Q: The target is the tRNA(fMet)-specific endonuclease VapC from Archaea.

Target sequence: MILDTTFLIDLMKDDPTAVKRLKEMEKDKIRQNIASPTLYELYVGIMLSSKPEKEKRKVLDTLASMNILGLSAKSAAKAGEVQGKLIREGKMIDPEDAMIAGIALHNKEIVLTKNVEHFSRIRALITETYKKKQE

Starting binder sequence: MDLEKIMRKMLDIQAAQYYHYLLMYEEYGKDNKEIKKKLKEAKEGYEEFKEAFEEFLEEKKKQ

A model of the two together, with the target as the first chain:
């Protein structure tokens, strides 16, 4: 399972739904992975916060048990294939989302996110949400 | 599509991973062999990409 920025933010805020999903993953022995573009976003957010040292500690403590999946030559190539196809279809996405998708597809991982719509243009990618639909 | 902007973003992502493992190393101590291995890998990956990017910039200036 690749945990995106939206999940990690909710987790660090002690959101009950995010906390519950994390505990289920631990019980089911599902590996918890962070893509390196998500790591970058978290550290940018730390520097923009009102209390950078407090937020840095929280991020470090939250990620301590998680695995980092980086950009390799193969995952970067997969990301380029994803974005190139989308550009030809007039459906370009943010480069970071394409990189996350390339990492997920290369590693055969599902992306856990609050916003499945962010990845909906990438048909080969499997996404899951931890938020119930509000009807 | 600006290749230079994409390469700068990728370099920043590599730097964040290197920085993350520096912090992990400081926090969880020098005796954690897995953290030390990850730190070395992240440092090497960052340095290799940085060198490639600097070469790209030098070639761009010649054009």
């Amino acid at each position: 399972m690749i945990l995106d920025t939206t999940f990690l933010i909710d987790l660090m805020k002690d959101d009950p739904t995010a906390v519950k999903r994390l505990k289920e993953m631990e019980k089911d022995k599902i590996r918890q992975n962070i893509a390196s573009p998500t790591l970058y976003e978290l550290y940018v957010g730390i520097m923009l916060s009102s209390k950078p040292e407090k937020e840095k500690r929280k991020v470090l403590d939250t990620l301590a048990s998680m695995n980092i999946l980086g950009l390799s030559a193969k995952s970067a190539a997969k990301a380029g294939e994803v974005q190139g196809k989308l550009i030809r279809e007039g459906k370009m996405i943010d480069p970071e989302d394409a990189m996350i998708a390339g990492i997920a597809l290369h590693n055969k991982e599902i992306v856990l996110t609050k916003n499945v719509e962010h990845f909906s243009r990438i048909r080969a990618l499997i996404t899951e949400t931890y938020k119930k639909k509000q009807e | 599509m600006d290749l230079e902007k994409i390469m700068r973003k990728m370099l920043d992502i590599q730097a964040a991973q290197y920085y993350h493992y520096l912090l992990m190393y400081e926090e969880y101590g020098k005796d954690n062999k897995e953290i030390k291995k990850k730190l070395k890998e992240a440092k090497e990956g960052y340095e290799e990409f940085k060198e490639a990017f600097e070469e790209f910039l030098e070639e761009k200036k010649k054009q």

All structures and binding effects here are computed predictions, not measurements. What does Q14→N/Q17→H do to the binder?

A: The modelled interface improves, and this becomes the parent sequence. In the binder's first helix, Q17 lies against target L39 and I68; histidine keeps I68 and trades L39 for S36. Position 14 only grazes target L71 with either amide, and binder M24 loses target L60. The ring may fit better, but neither substitution can be credited alone.

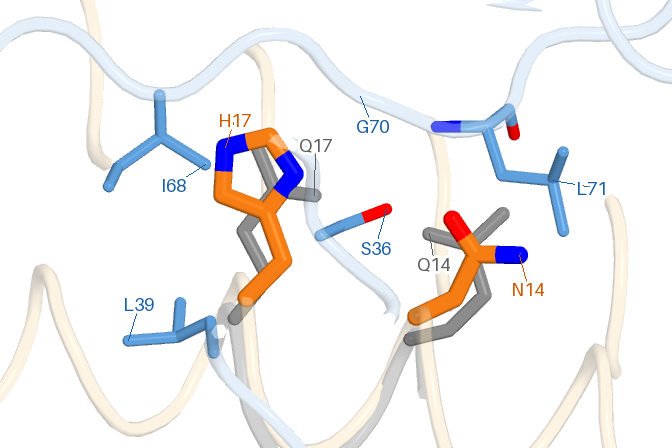
Q17→H and Q14→N near target S36, L39, I68 and L71, with old side chains gray, new ones orange and target residues blue. Each close-up shows one of several predicted models, with close polar atoms joined by dashes; the text goes by what most predictions agree on, which may be fewer bonds.

Q: What about M1→L/Y21→E?

A: Predicted affinity increases, and both are carried forward. At the binder's N-terminus, methionine only brushes target Q83 and I87, whereas leucine settles against I87, a natural hydrophobic partner. In the first helix, glutamate gives up most of Y21's contact with target I68, so that contact appears dispensable. Either substitution could be behind the gain.

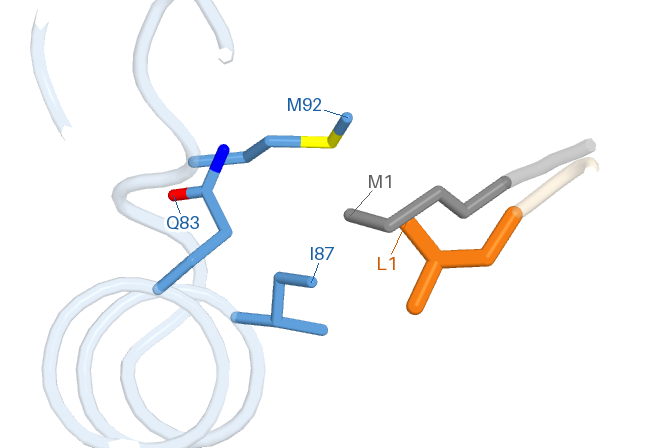
M1→L beside target Q83, I87 and M92.

Q: How does D12→Y/A16→L fare?

A: It ranks about level with the parent sequence, which stays. Both first-helix positions still touch target Y40, and the larger leucine also reaches L39 and Y43. However, binder H20 stops resting against target Y43, so the added hydrophobic contact may merely replace an existing one.

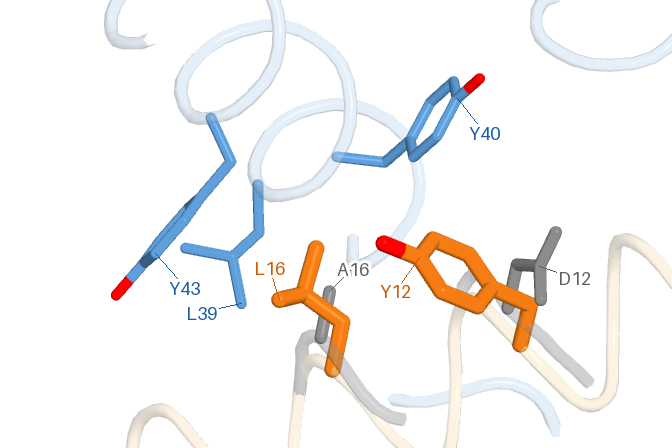
A16→L and D12→Y with target L39, Y40 and Y43.

Q: And K9→A/A16→P?

A: This design is far less likely to bind, by the model, and is dropped. In the parent sequence, K9 forms a salt bridge with target E96 and A16 sits against target Y40. The variant cannot be placed reliably, so its contacts are unknown. Proline lacks a backbone amide hydrogen and plausibly disrupts the first helix, though its effect is not isolated.

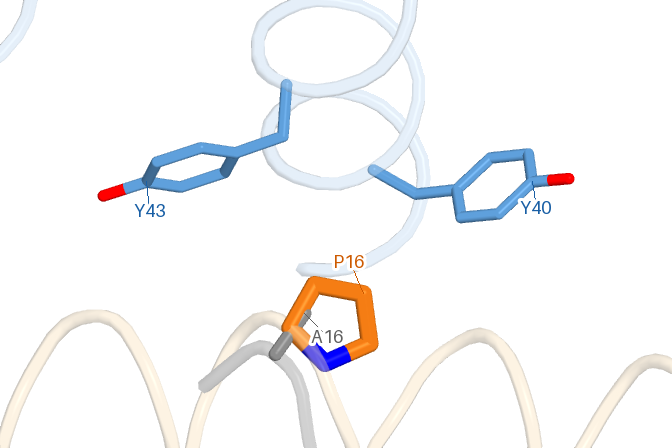
A16→P next to target Y40 and Y43.

Q: What happens with L1→Y/K9→Q?

A: Predicted affinity hardly moves, and neither is kept. Tyrosine holds target I87 as leucine does. Glutamine loses the salt bridge to target E96 and only skims P95 and M99, while binder I6 gains target P95 and binder F49 gains target A76. These contacts may compensate, or the bridge may contribute little.

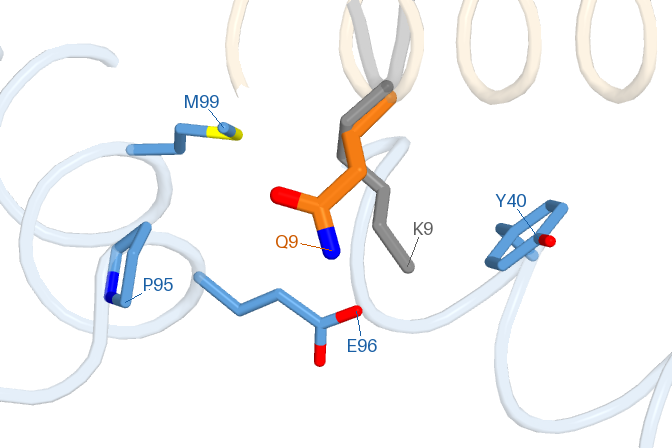
K9→Q among target Y40, P95, E96 and M99.

Q: What does L23→V do?

A: The ranking is essentially unchanged, so leucine stays. From late in the first helix, leucine spans target Y43 and L60, while the shorter valine reaches only L60. This suggests that touching Y43 from here matters little.

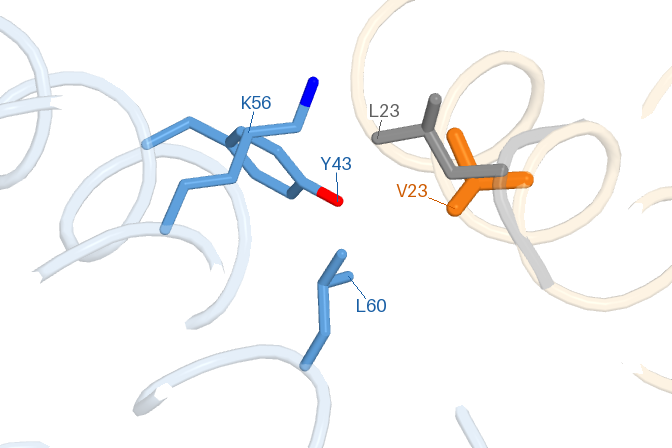
L23→V near target Y43, K56 and L60.

Q: How about K9→Y/Y28→I?

A: It is predicted to bind about as tightly as the parent sequence, which is retained. Tyrosine at 9 exchanges the salt bridge with target E96 for contact with Y40 and M99, both reasonable neighbors for an aromatic ring. At the end of the first helix, isoleucine loses Y28's contact with target A64. The effects could be small or could cancel.

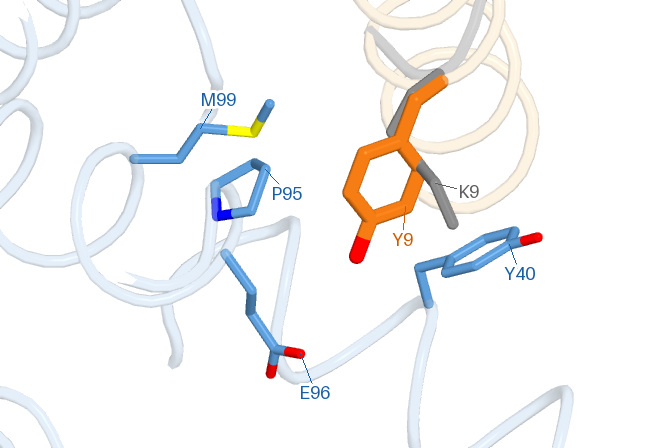
K9→Y with target Y40, P95, E96 and M99.

Q: What comes of Y19→R/F49→Y?

A: The modelled interface deteriorates, and both are discarded. Binder Y19 leans on target Y43 and hydrogen-bonds to K56; arginine instead brings a positive charge near that lysine. In the second helix, F49 touches target S72, but tyrosine finds no lasting partner. Charge repulsion and a poorly accommodated hydroxyl are both possible causes.

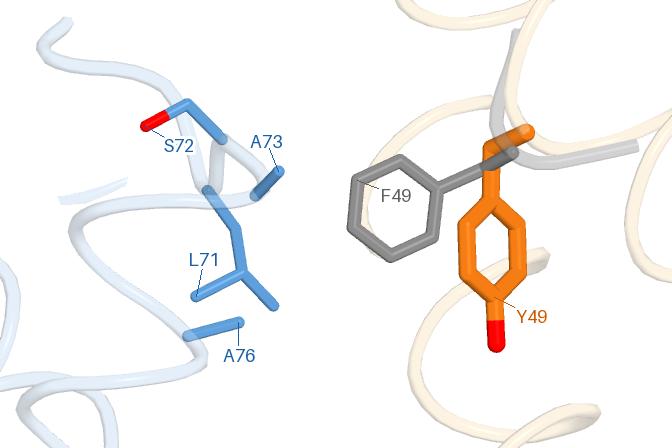
F49→Y beside target L71, S72, A73 and A76.

Q: And M10→F?

A: This design is predicted to bind more weakly, so methionine stays. Both side chains reach from the first helix to target L71, A76 and M99, and binder I13 even gains L71, so the contacts do not explain the loss. Perhaps flexible methionine follows this hydrophobic patch better than a rigid ring.

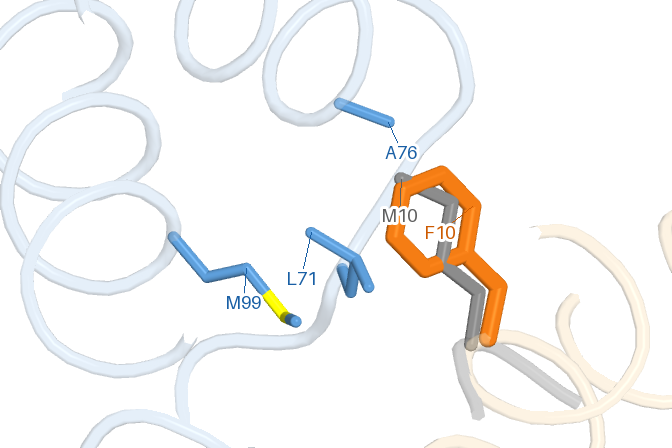
M10→F among target L71, A76 and M99.

Q: What is the effect of D12→I?

A: Predicted affinity holds steady, and the substitution is not adopted. Isoleucine lies against target Y40 just as aspartate does, while binder I13 and F49 pick up target L71 and A76, respectively. A more hydrophobic side chain here seems to offer no advantage.

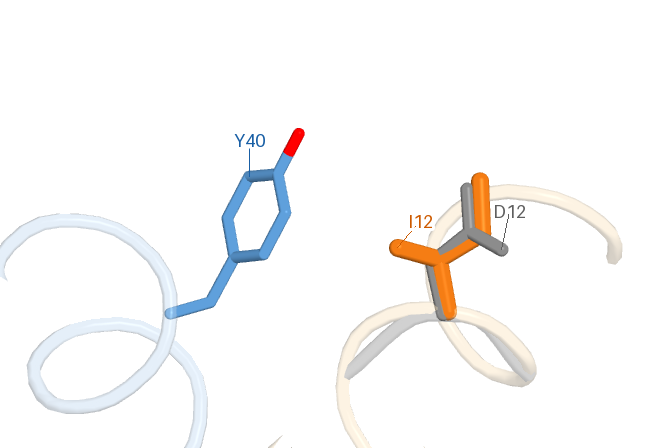
D12→I next to target Y40.

Q: How does H17→N compare?

A: It ranks lower, and histidine is retained. Asparagine touches target S36 and L39 but lets go of I68. Since this substitution comes alone, it shows that position 17 matters in the model, possibly because a flat ring covers I68 better than a small amide can.

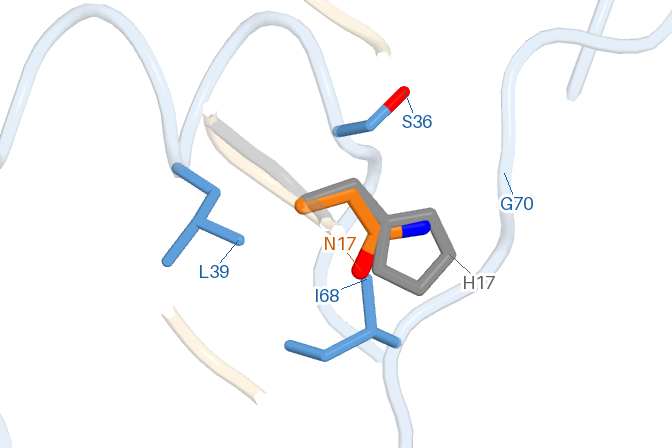
H17→N near target S36, L39, I68 and G70.

Q: What about E48→L?

A: The design is predicted to bind more tightly and becomes the parent sequence. Neither residue at this second-helix position keeps a stable contact with the target, but the neighboring binder F49 gains target A76. The benefit is probably indirect: leucine may steady the helix or help position F49.

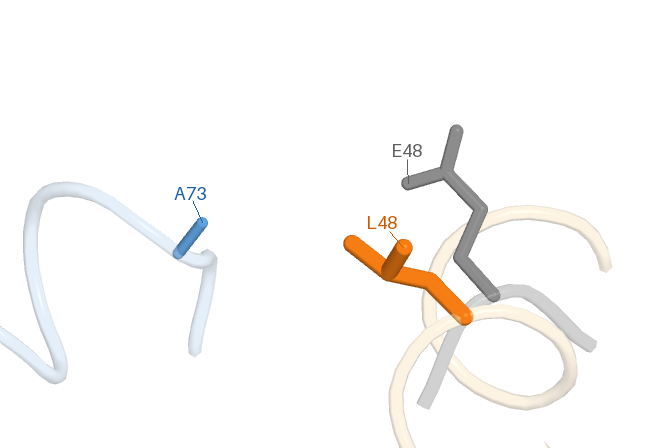
E48→L with target A73.

Q: What does Y18→W/E41→D change?

A: Very little in the ranking, so neither is kept. Position 18 in the first helix and position 41 in the second have no persistent target partner before or after. Binder I6 gains target P95, without evident benefit.

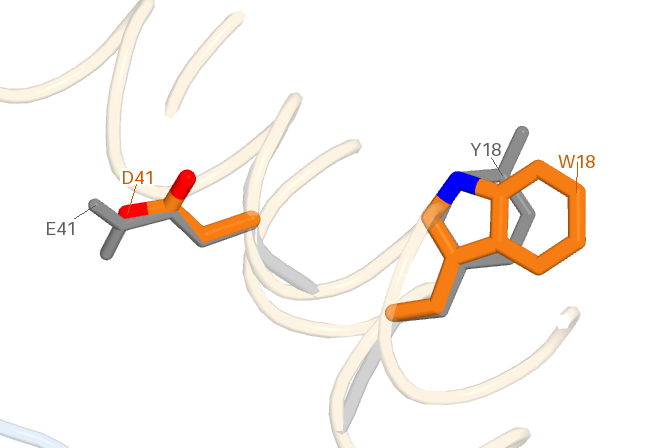
Y18→W and E41→D, with no target residue near enough to draw.

Q: And L23→F/G45→S?

A: Binding is about equally likely, by the model, and the parent sequence stands. Phenylalanine keeps leucine's contact with target L60, and serine adds a hydrogen bond from the second helix to the backbone of target L71. Meanwhile binder M24 shifts from target L60 to A64, and binder E27 loses its salt bridge with target R57. Gains and losses may balance.

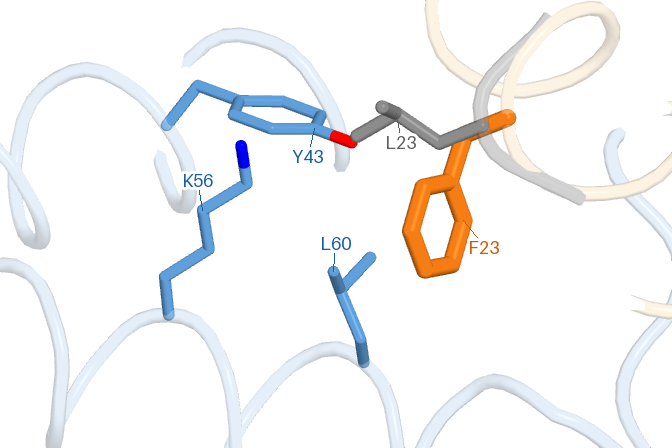
L23→F beside target Y43, K56 and L60.

Q: How does N32→S/E34→V turn out?

A: The modelled interface is about as good as before, and neither is carried forward. Binder loop position 32 stays clear of the target either way. Valine removes the second helix's salt bridge with target R31, which suggests that this charge pair adds little.

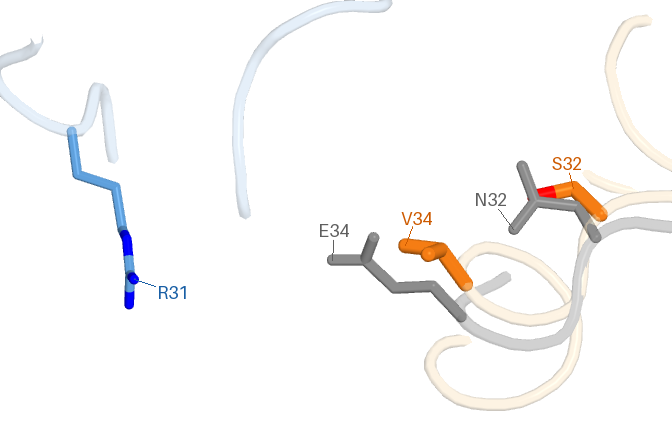
E34→V and N32→S with target R31.

Q: What happens with R8→K/Y19→L?

A: It ranks alongside the parent sequence and does not replace it. Position 8 has no regular target contact with either residue. Leucine at 19 keeps target Y43 but cannot hydrogen-bond to K56, and binder E27 loses its bridge to target R57. Nonpolar contact with Y43 may therefore be enough at position 19.

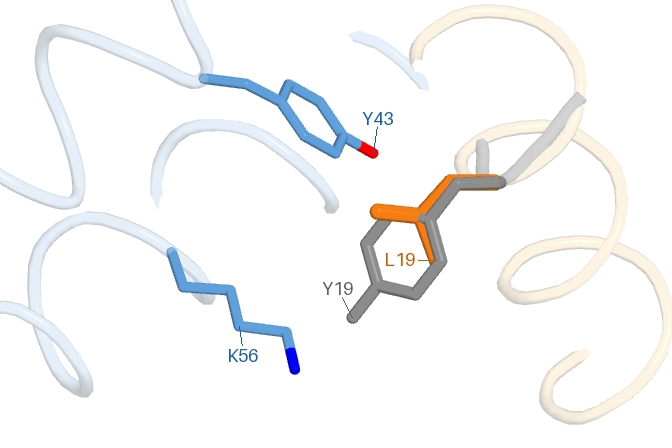
Y19→L near target Y43 and K56.

Q: What about D12→F/H17→E?

A: Predicted affinity decreases sharply, and the pair is rejected. Phenylalanine only grazes target Y40, while glutamate keeps target I68 but loses S36. Binder Y19, M24 and F49 also lose their links to target K56, L60 and L71, respectively, although binder L23 and M24 find other contacts. A charge beside hydrophobic I68 may be costly, but phenylalanine could share the blame.

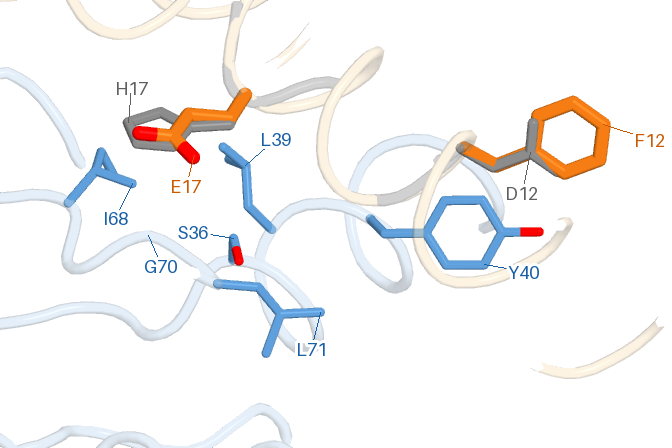
H17→E and D12→F among target S36, L39, Y40 and I68.

Q: How does K38→N do?

A: Predicted binding is much the same, so lysine stays. Asparagine removes a second-helix positive charge close to target R31 and lightly touches N67. The repulsion is presumably weak, as it often is between flexible surface side chains.

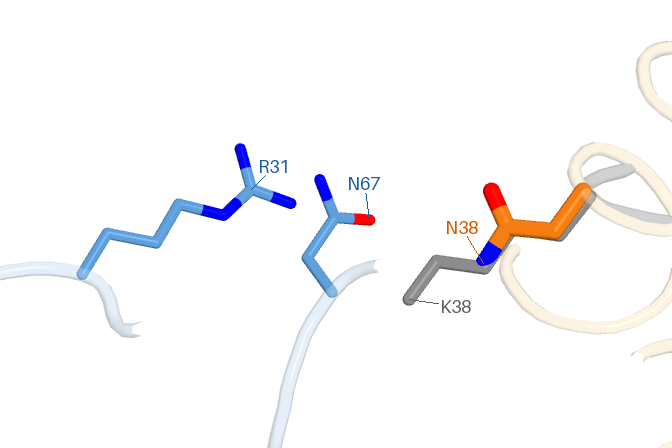
K38→N beside target R31 and N67.

Q: And H17→R?

A: It ranks far lower, and histidine remains. Arginine keeps target I68 and reaches G70 but loses S36. Binder F49 loses target L71 and A76, and binder M24 loses target L60, while binder I13 and L23 gain contacts. The long, charged side chain may force the helices to sit differently on the target.

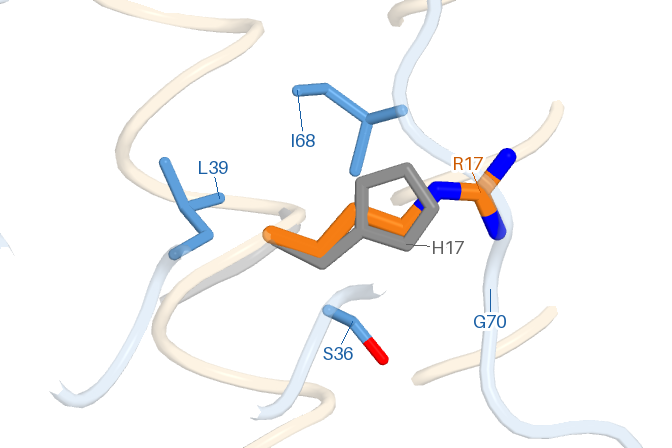
H17→R near target S36, L39, I68 and G70.

Q: Which design is best overall?

A: The one carrying M1→L/Q14→N/Q17→H/Y21→E/E48→L. It ranks far higher than the starting binder, and its interface is predicted with confidence.

Final binder sequence: LDLEKIMRKMLDINAAHYYHELLMYEEYGKDNKEIKKKLKEAKEGYELFKEAFEEFLEEKKKQ

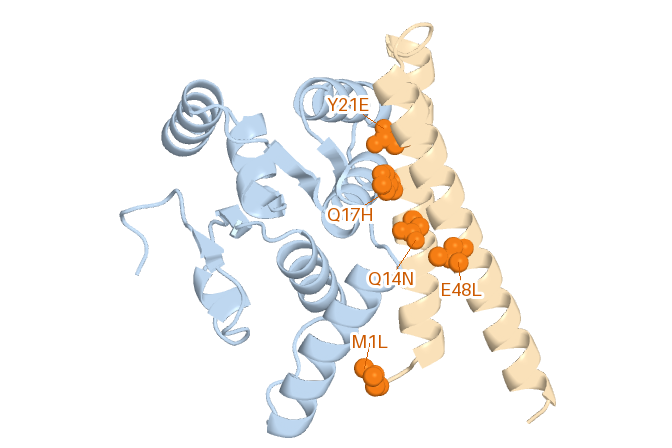
The whole final complex, with the target pale blue, the binder pale orange and side chains that differ from the start as orange spheres.

Q: What does this target want from a binder?

A: The predictions favor a largely hydrophobic first-helix face with well-placed histidines. Binder M10 meets target L71, A76 and M99; binder I13 and A16 cover target Y40; and binder H20 lies among target L39, Y43, L63 and I68, hydrogen-bonding to Y43. Binder L23 and M24 meet target L60, and binder N14 hydrogen-bonds to the backbone of target L71. Outside that helix, binder L1 reaches target I87, and binder F49 rests on target L71, S72 and A76.

The clearest preferences are histidine at 17, against target S36 and I68, methionine over phenylalanine at 10, and leucine over glutamate at 48. Position 19 appears to accept tyrosine or leucine, and 23 takes hydrophobic side chains of several sizes. The salt bridges from binder K9, E27 and E34 each seem expendable, and extra contacts alone do not ensure a higher rank.

The predictions disfavor asparagine and especially arginine at 17. Glutamate at 17, proline at 16, arginine at 19 and tyrosine at 49 are also best avoided, although each appears only alongside another substitution.